The target was an SH3-like domain-containing protein from Pseudomonadota, and the sequence used may be just one domain of it. The site combined strands and loops, with hydrophobic side chains lying among both acidic and basic ones. All structures and binding outcomes described here are computational predictions, not measured results.

Target sequence: MRNNITLWLFSSLLFLPVAAEAEMAFFSISDKSVVMYDAPSLKADKLYVADRYLPVEVIVDVEGWVKVRDSSGSLAWIEKKFLNEQRYVIVTVPLADVHRSADANSELLFQAEENIVMEWLESDVPGWVKVRHKDGQVGYVKVTQVWGS

Starting design, a 93-residue minibinder: SPLTLTFPVEFEILGETRTVTATYRRDANGNEEVEVEPSVVLASGKEVKVEIKPLEVKGDDKDNFVFFAVRGRTEDGDEVEFVVAVDADDADN

In silico complex, binder last:
């Protein structure tokens, strides 16, 4: 009887979808720089400053605070009010190529340096992300050259 | 790129205001240091240890601000802690 209870609890843990990570959406930091904390408190240690539109992945959501992951895999806490629902991607290679279409043989429109952020528009073509640069240019970048999609 | 910034930092602790002057240096290899008075003394005679550290900025580097975490702390555990932003264009040589 008690061994069946243990098995039942183990089955419940297996049924608890880590798909919670699949339910987590990408967000970005608001239009102003934000201090990131090591705990959900303004009295916690300050880890770094997130510049505007930095893409983040929400991992934990508690009242007023979120725990987020950045492109380096680092975890930090910010107040939830500083999340922006518009998604961005960040360039993770020294120089990313942005093309007219989702095809490496298509015209190269521009290049973006490491740490440049661009609006995420869509990820409908496997291996590619459609993006908008702050200057208004729209194009396609390889998913391997950015983070946040 | 190399950078030198000199800037005042004002803080209030235990009802008293103090200002220290910090000098930030970054060399061509990206090594960073901050020189500042290590402490100040309050009217009571209490010593406040001053620490100023540059914070990493993640994201687009084009805004040209350098951020600093400032902490003042007494041996009794009173503290003040905040972030300042210094515009490298306005504060540079």
């Amino acid at each position: 009887m008690r061994n069946n209870i243990t098995l039942w609890l183990f089955s419940s843990l297996l049924f608890l979808p880590v798909a919670a990570e699949a339910e987590m959406a990408f967000f970005s930091i608001s239009d102003k720089s934000v201090v990131m904390y090591d705990a959900p408190s303004l009295k916690a240690d300050k880890l770094y400053v997130a510049d505007r539109y930095l893409p983040v992945e929400v991992i934990v959501d508690v009242e007023g605070w979120v725990k987020v992951r950045d492109s380096s895999g680092s975890l930090a806490w910010i107040e939830k009010k500083f999340l922006n629902e518009q998604r961005y991607v960040i360039v993770t290679v020294p120089l990313a190529d942005v093309h007219r279409s989702a095809d490496a043989n298509s015209e190269l429109l521009f290049q973006a340096e490491e740490n440049i952020v661009m609006e995420w528009l869509e990820s409908d073509v496997p291996g590619w992300v459609k993006v908008r640069h702050k200057d208004g240019q729209v194009g396609y970048v390889k998913v391997t050259q950015v983070w946040g999609s | 790129s190399p950078l030198t910034l000199t800037f005042p930092v004002e803080f209030e602790i235990l009802g008293e205001t103090r200002t220290v002057t910090a000098t930030y240096r970054r060399d061509a290899n990206g090594n960073e240091e901050v020189e500042v008075e290590p402490s100040v003394v309050l009217a009571s005679g209490k010593e406040v240890k001053v620490e100023i550290k540059p914070l990493e900025v993640k994201g687009d580097d084009k805004d040209n601000f350098v951020f600093f975490a400032v902490r003042g702390r007494t041996e009794d555990g009173d503290e003040v802690e905040f972030v300042v932003a210094v515009d490298a264009d306005d504060a540079d040589n």

The starting binder met the site with a loop and two strands. In the loop, L55 rested on target V49, while E56 and K58 formed backbone hydrogen bonds to the target, and K58 paired with target D70. Further along, D60 and K62 lay against target I116, and D63 paired with target R52. F67 in strand 6 covered target S33 and V49, while binder E81 and V83 in strand 7 met target K46. Each trial mutated the best design so far, called the template, and was judged against it.

The first trial made T23I, in strand 2, and our model estimated that it left binding about the same. Neither threonine nor isoleucine kept any lasting contact with the target, so trading a hydroxyl for more hydrocarbon probably had nothing to act on. The starting design remained the template.

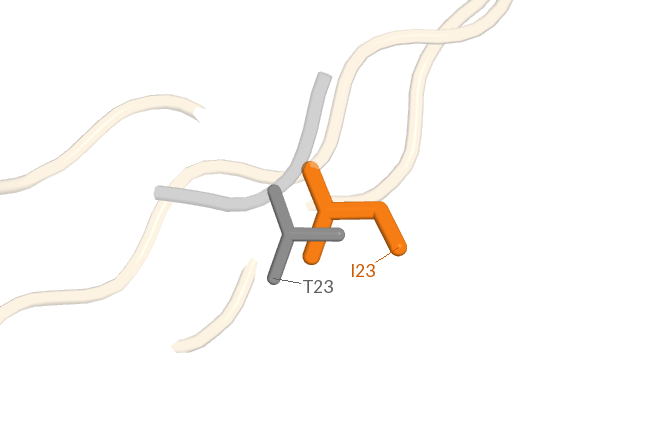
T23I is shown with no target residue near enough to draw, in close-up colours of gray for the old side chain, orange for the new and blue for any target residues. Here and below, any dashes link polar atoms that lie close in one sampled model; the discussion ignores those that don't recur across predictions.

With the loop mutation K58W present, the binder's hold on the target was predicted to loosen greatly. The lysine had lain against target Y48, L54 and D70, forming a salt bridge to target D70 and a hydrogen bond to target S72, while its backbone bonded to target V49 and D51. The tryptophan variant could not be placed reliably on the target. A bulky, neutral ring cannot make that salt bridge and may not fit where a slender lysine did. It was not kept.

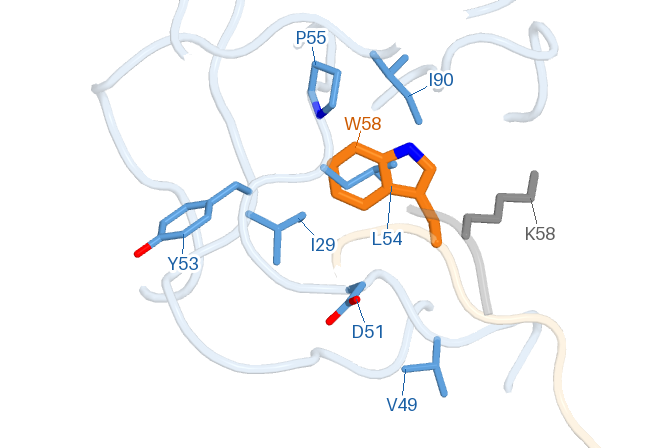
K58W is overlaid on the earlier design's pose, with target residues including V49, D51, Y53 and L54.

E81S, in strand 7, likely made the binder tighter than the template, according to the model. The glutamate had leaned on target K46 and formed a salt bridge with it, whereas serine made a hydrogen bond to the same residue. Elsewhere, binder D61 came near the like charge of target D51. These contacts do not readily explain the gain, although a short polar side chain may cost less to hold in place than a flexible glutamate. The E81S variant became the template.

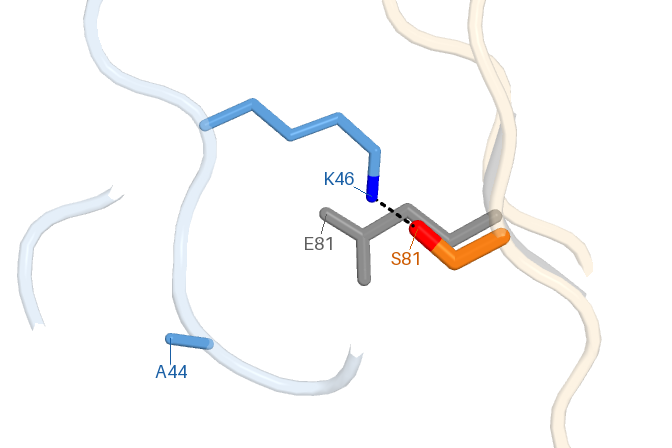
E81S is shown beside target A44 and K46.

The G59R variant was expected to bind far less tightly than the new template. This loop glycine had only grazed target D51, L54, I90 and N115, yet with arginine the model found no dependable bound arrangement. There may have been no room for a large side chain, or the loop may have needed a backbone shape that glycine adopts easily. Glycine stayed.

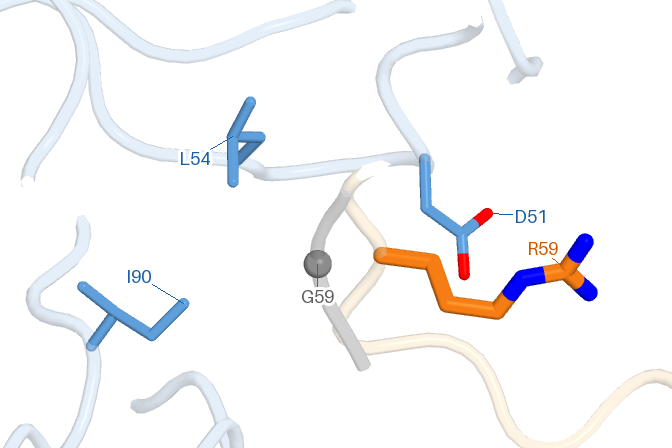
G59R is overlaid on the earlier design's pose, with target D51, L54 and I90.

Once K58S and F67R were introduced together, the binder was modelled as binding much more loosely. In the template, K58 had paired with target D70 and hydrogen-bonded to target S72 and S74, while F67 in strand 6 sat on target V49. The variant had no trustworthy placement. Serine lacks lysine's reach and charge, and arginine is a poor partner for a valine, so either mutation could have contributed. Both were dropped.

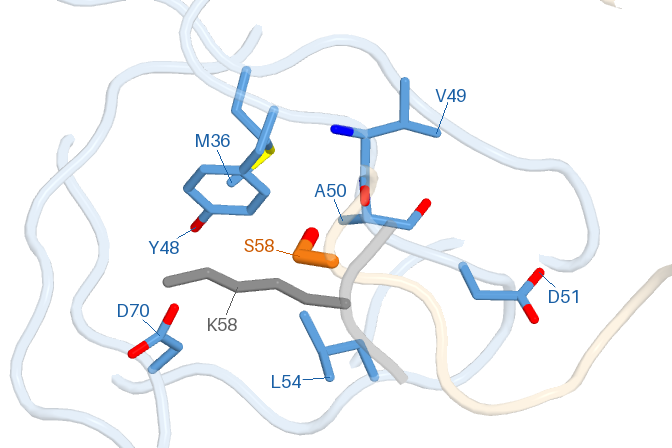
K58S is overlaid on the earlier design's pose, with target residues including Y48, L54 and D70.

Against the template, the loop mutations K58T and D61E were predicted to leave a far poorer binder. Threonine removed the amine that had reached target D70, S72 and S74. Binder D61 had made a backbone hydrogen bond with target D51 despite their shared charge, and glutamate kept that charge on a longer arm. The resulting complex was too uncertain to read contacts from. Losing the lysine was a plausible cause, but the effects were not separated, and the template stood.

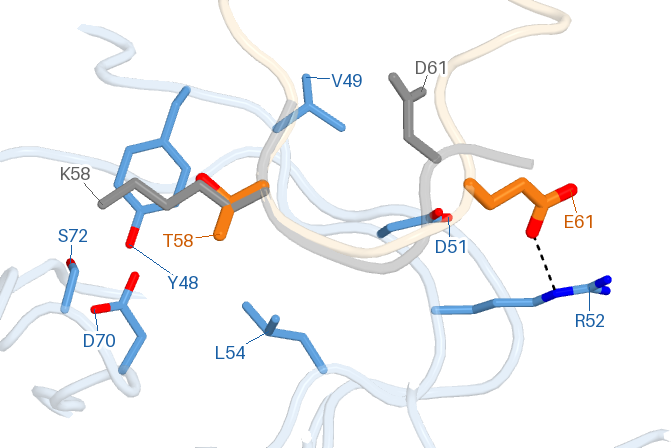
K58T and D61E are shown with target residues including D51, R52, D70 and S72.

Our model estimated that E56K with V57A, both in the loop, made little difference to binding. K56 preserved the backbone hydrogen bond to target V49 and added packing against target Y48. V57 had skimmed target V49 and D51, and alanine skimmed only the former. Binder D61 also no longer sat close to the charge of target D51. The tolerance of a charge reversal suggested that position 56 worked mainly through its backbone, though the mutations could have offset each other. Neither was carried forward.

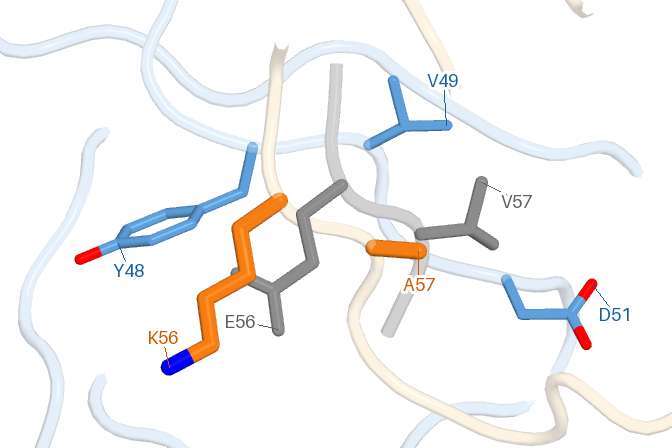
E56K and V57A are shown with target Y48, V49 and D51.

With D60N in the loop, the binder's grip was predicted to stay much as it was. The aspartate had rested against target I116 and V117. Asparagine lay against target N115 and I116 instead, and gained a backbone hydrogen bond with target N115. The neutral amide, similar in size to the acid, seemed to exchange one set of contacts for another of equal worth. The template kept D60.

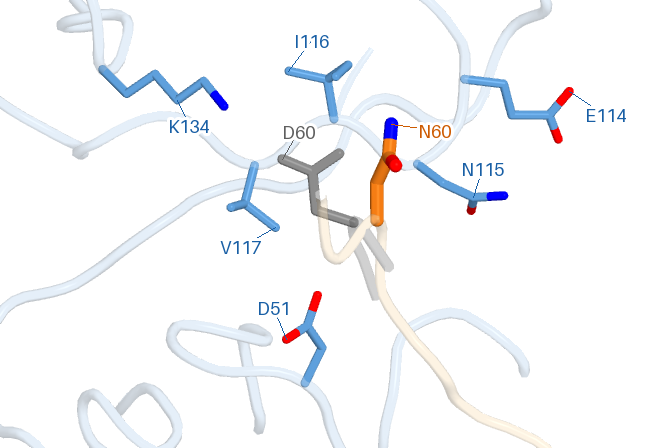
D60N is shown with target residues including N115, I116, V117 and K134.

In the model, K62Y likely made the binder neither tighter nor looser. This loop lysine had made only glancing contact with target D51, I116 and K134. Tyrosine settled against target R52, Y53, V117 and K134 and made a backbone hydrogen bond with target D51, while binder D60 gained a hydrogen bond to the backbone of target V117. The contacts do not explain why this fuller interface brought no benefit. The mutation was set aside.

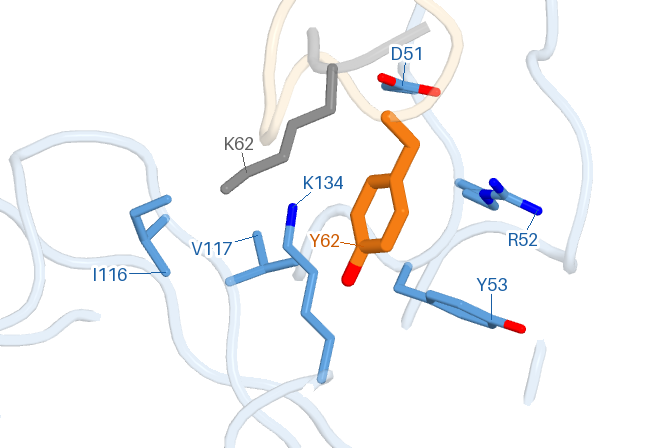
K62Y is shown with target residues including R52, Y53, V117 and K134.

The variant carrying K58G and F82D was expected to bind far more weakly than the template. Glycine removed the whole side chain that had crossed target Y48 and L54 to reach target D70. Binder F82, in strand 7, had scarcely met target K46, but replacing an aromatic strand residue with aspartate could have unsettled the binder's own fold. No convincing complex emerged, and the loss could not be assigned to either mutation alone. Neither was kept.

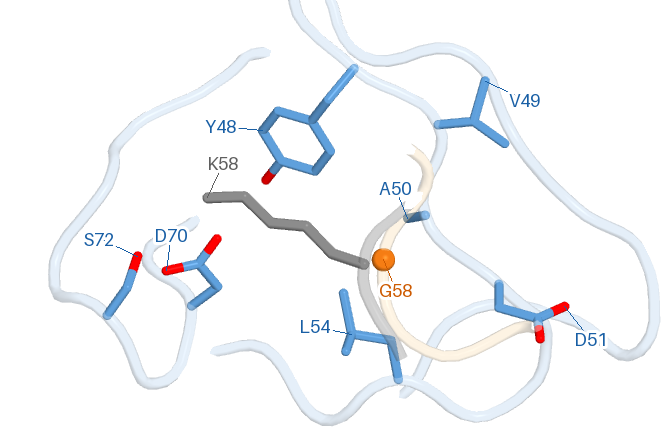
K58G is overlaid on the earlier design's pose, with target residues including Y48, L54, D70 and S72.

Once E56P was placed in the loop, the binder was computed to bind more tightly. Proline added packing against target Y48 and retained the backbone hydrogen bond with target V49, presumably through its carbonyl, since it has no amide hydrogen. Binder D60 lost its packing against target I116, and binder D61 was no longer near the charge of target D51. The earlier variant with K56 had also reached target Y48 and eased that repulsion without a gain, so the advantage may have come from proline stiffening the loop in a suitable shape. E56P joined E81S in the template.

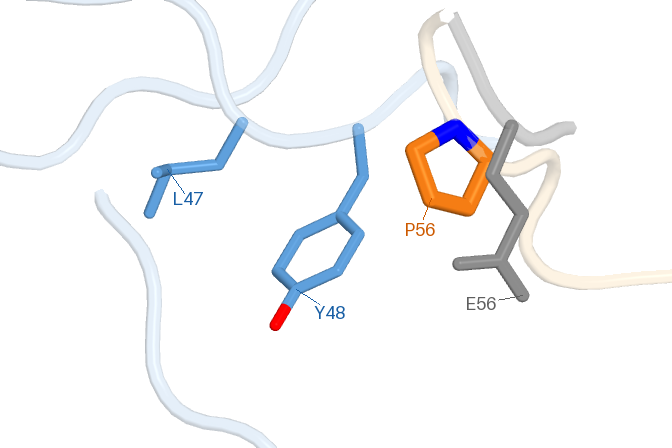
E56P is shown beside target L47 and Y48.

Against this template, V83Q in strand 7 was predicted to give a poorer binder. Valine had pressed against target K46, whereas glutamine lay against target V35, and binder D60 regained its contact with target I116. Valine favors strands and offers a compact nonpolar surface to the hydrocarbon part of a lysine, and a longer, polar glutamine probably did both jobs less well. V83 was retained.

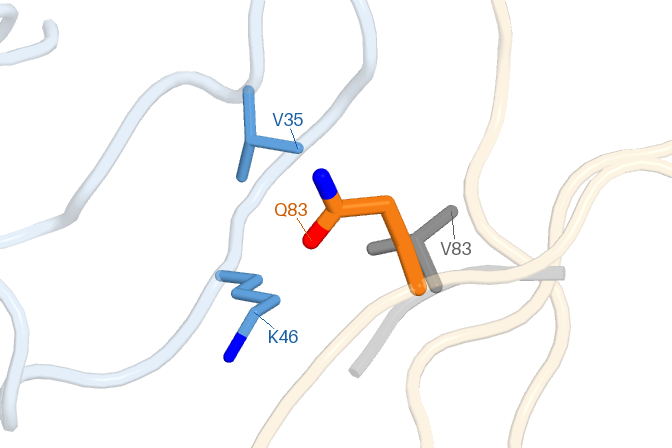
V83Q is shown with target V35 and K46.

Our model estimated that K58S, this time alone, sharply diminished binding. The template's lysine had packed against target Y48, L54 and D70, with a salt bridge to the last and hydrogen bonds to target S72 and S74. With serine, the binder had no reliable position on the target. Serine could in principle make the same backbone bonds, so the result pointed to the lysine's length and charge. It also suggested that losing K58 was enough to account for the earlier double mutants that lacked it, leaving their partner mutations unjudged. The lysine stayed.

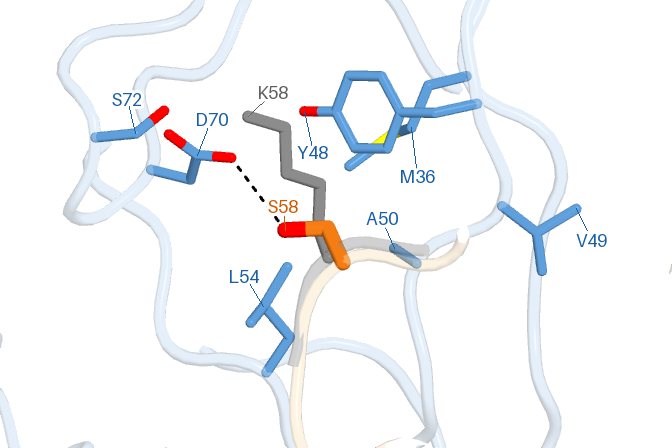
K58S is shown with target residues including Y48, L54, D70 and S72.

With V57I in the loop, the binder's hold was expected to remain about the same. Isoleucine, like valine, only brushed target V49 and D51. A little more hydrocarbon apparently found nothing further to bury and offered nothing to the nearby acid. The template was unchanged.

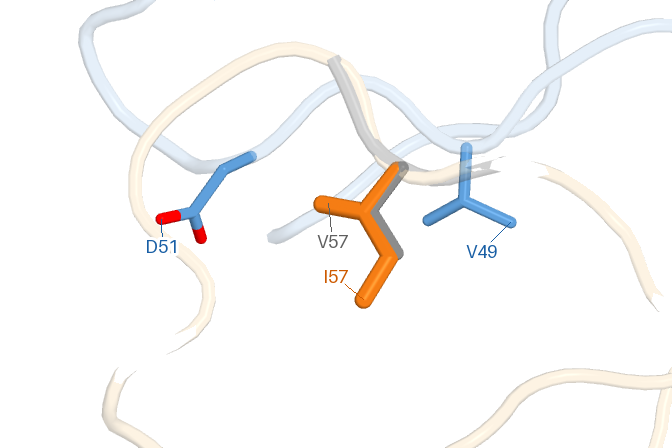
V57I is shown beside target V49 and D51.

V57R with D92N likely made the binder tighter than the template, by the model's estimate. Where valine had hardly engaged the target, arginine formed a salt bridge with target D51. Position 92, near the end of the binder chain, had no persistent target contact before or after. Close to the arginine, binder G59 gained a backbone hydrogen bond with target N115, and D60 gained one with target D51 along with packing against target I116, while K58 lost its hydrogen bond to target S72. The new charge pair was a plausible explanation, consistent with the lack of gain in the alanine and isoleucine variants, but neither V57R nor D92N was tested alone. Both were carried forward.

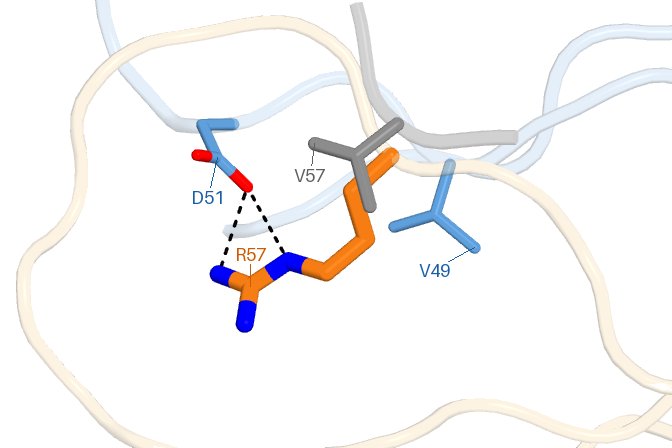
V57R is shown beside target V49 and D51.

That variant was the best overall. It carried E56P, V57R, E81S and D92N, and it was predicted to bind far better than the starting design, with a confidently modelled interface.

Final design: SPLTLTFPVEFEILGETRTVTATYRRDANGNEEVEVEPSVVLASGKEVKVEIKPLPRKGDDKDNFVFFAVRGRTEDGDEVSFVVAVDADDANN

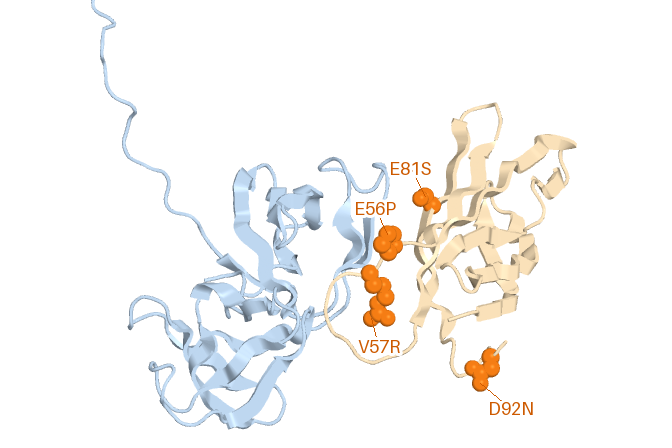
The whole final complex is shown with the target in pale blue, the binder in pale orange and the side chains that differ from the start as orange spheres.

The predictions favored a binder whose loop bonded, backbone to backbone, with target V49 and D51 and presented a lysine at position 58, long enough to cross target Y48 and L54 and pair with target D70. Around that anchor they favored proline at 56 against target Y48, glycine at 59 and, less certainly, arginine at 57 facing target D51. Near target K46 they preferred a small polar serine at 81 and a compact hydrophobic valine at 83. The binder's nonpolar L55 and F67 covered target V49, though neither was tested alone, and positions 23, 60 and 62 tolerated the mutations tried without benefit. The changes to avoid were glutamine at 83 and, above all, a bulky residue such as arginine at 59 or the loss of the lysine at 58.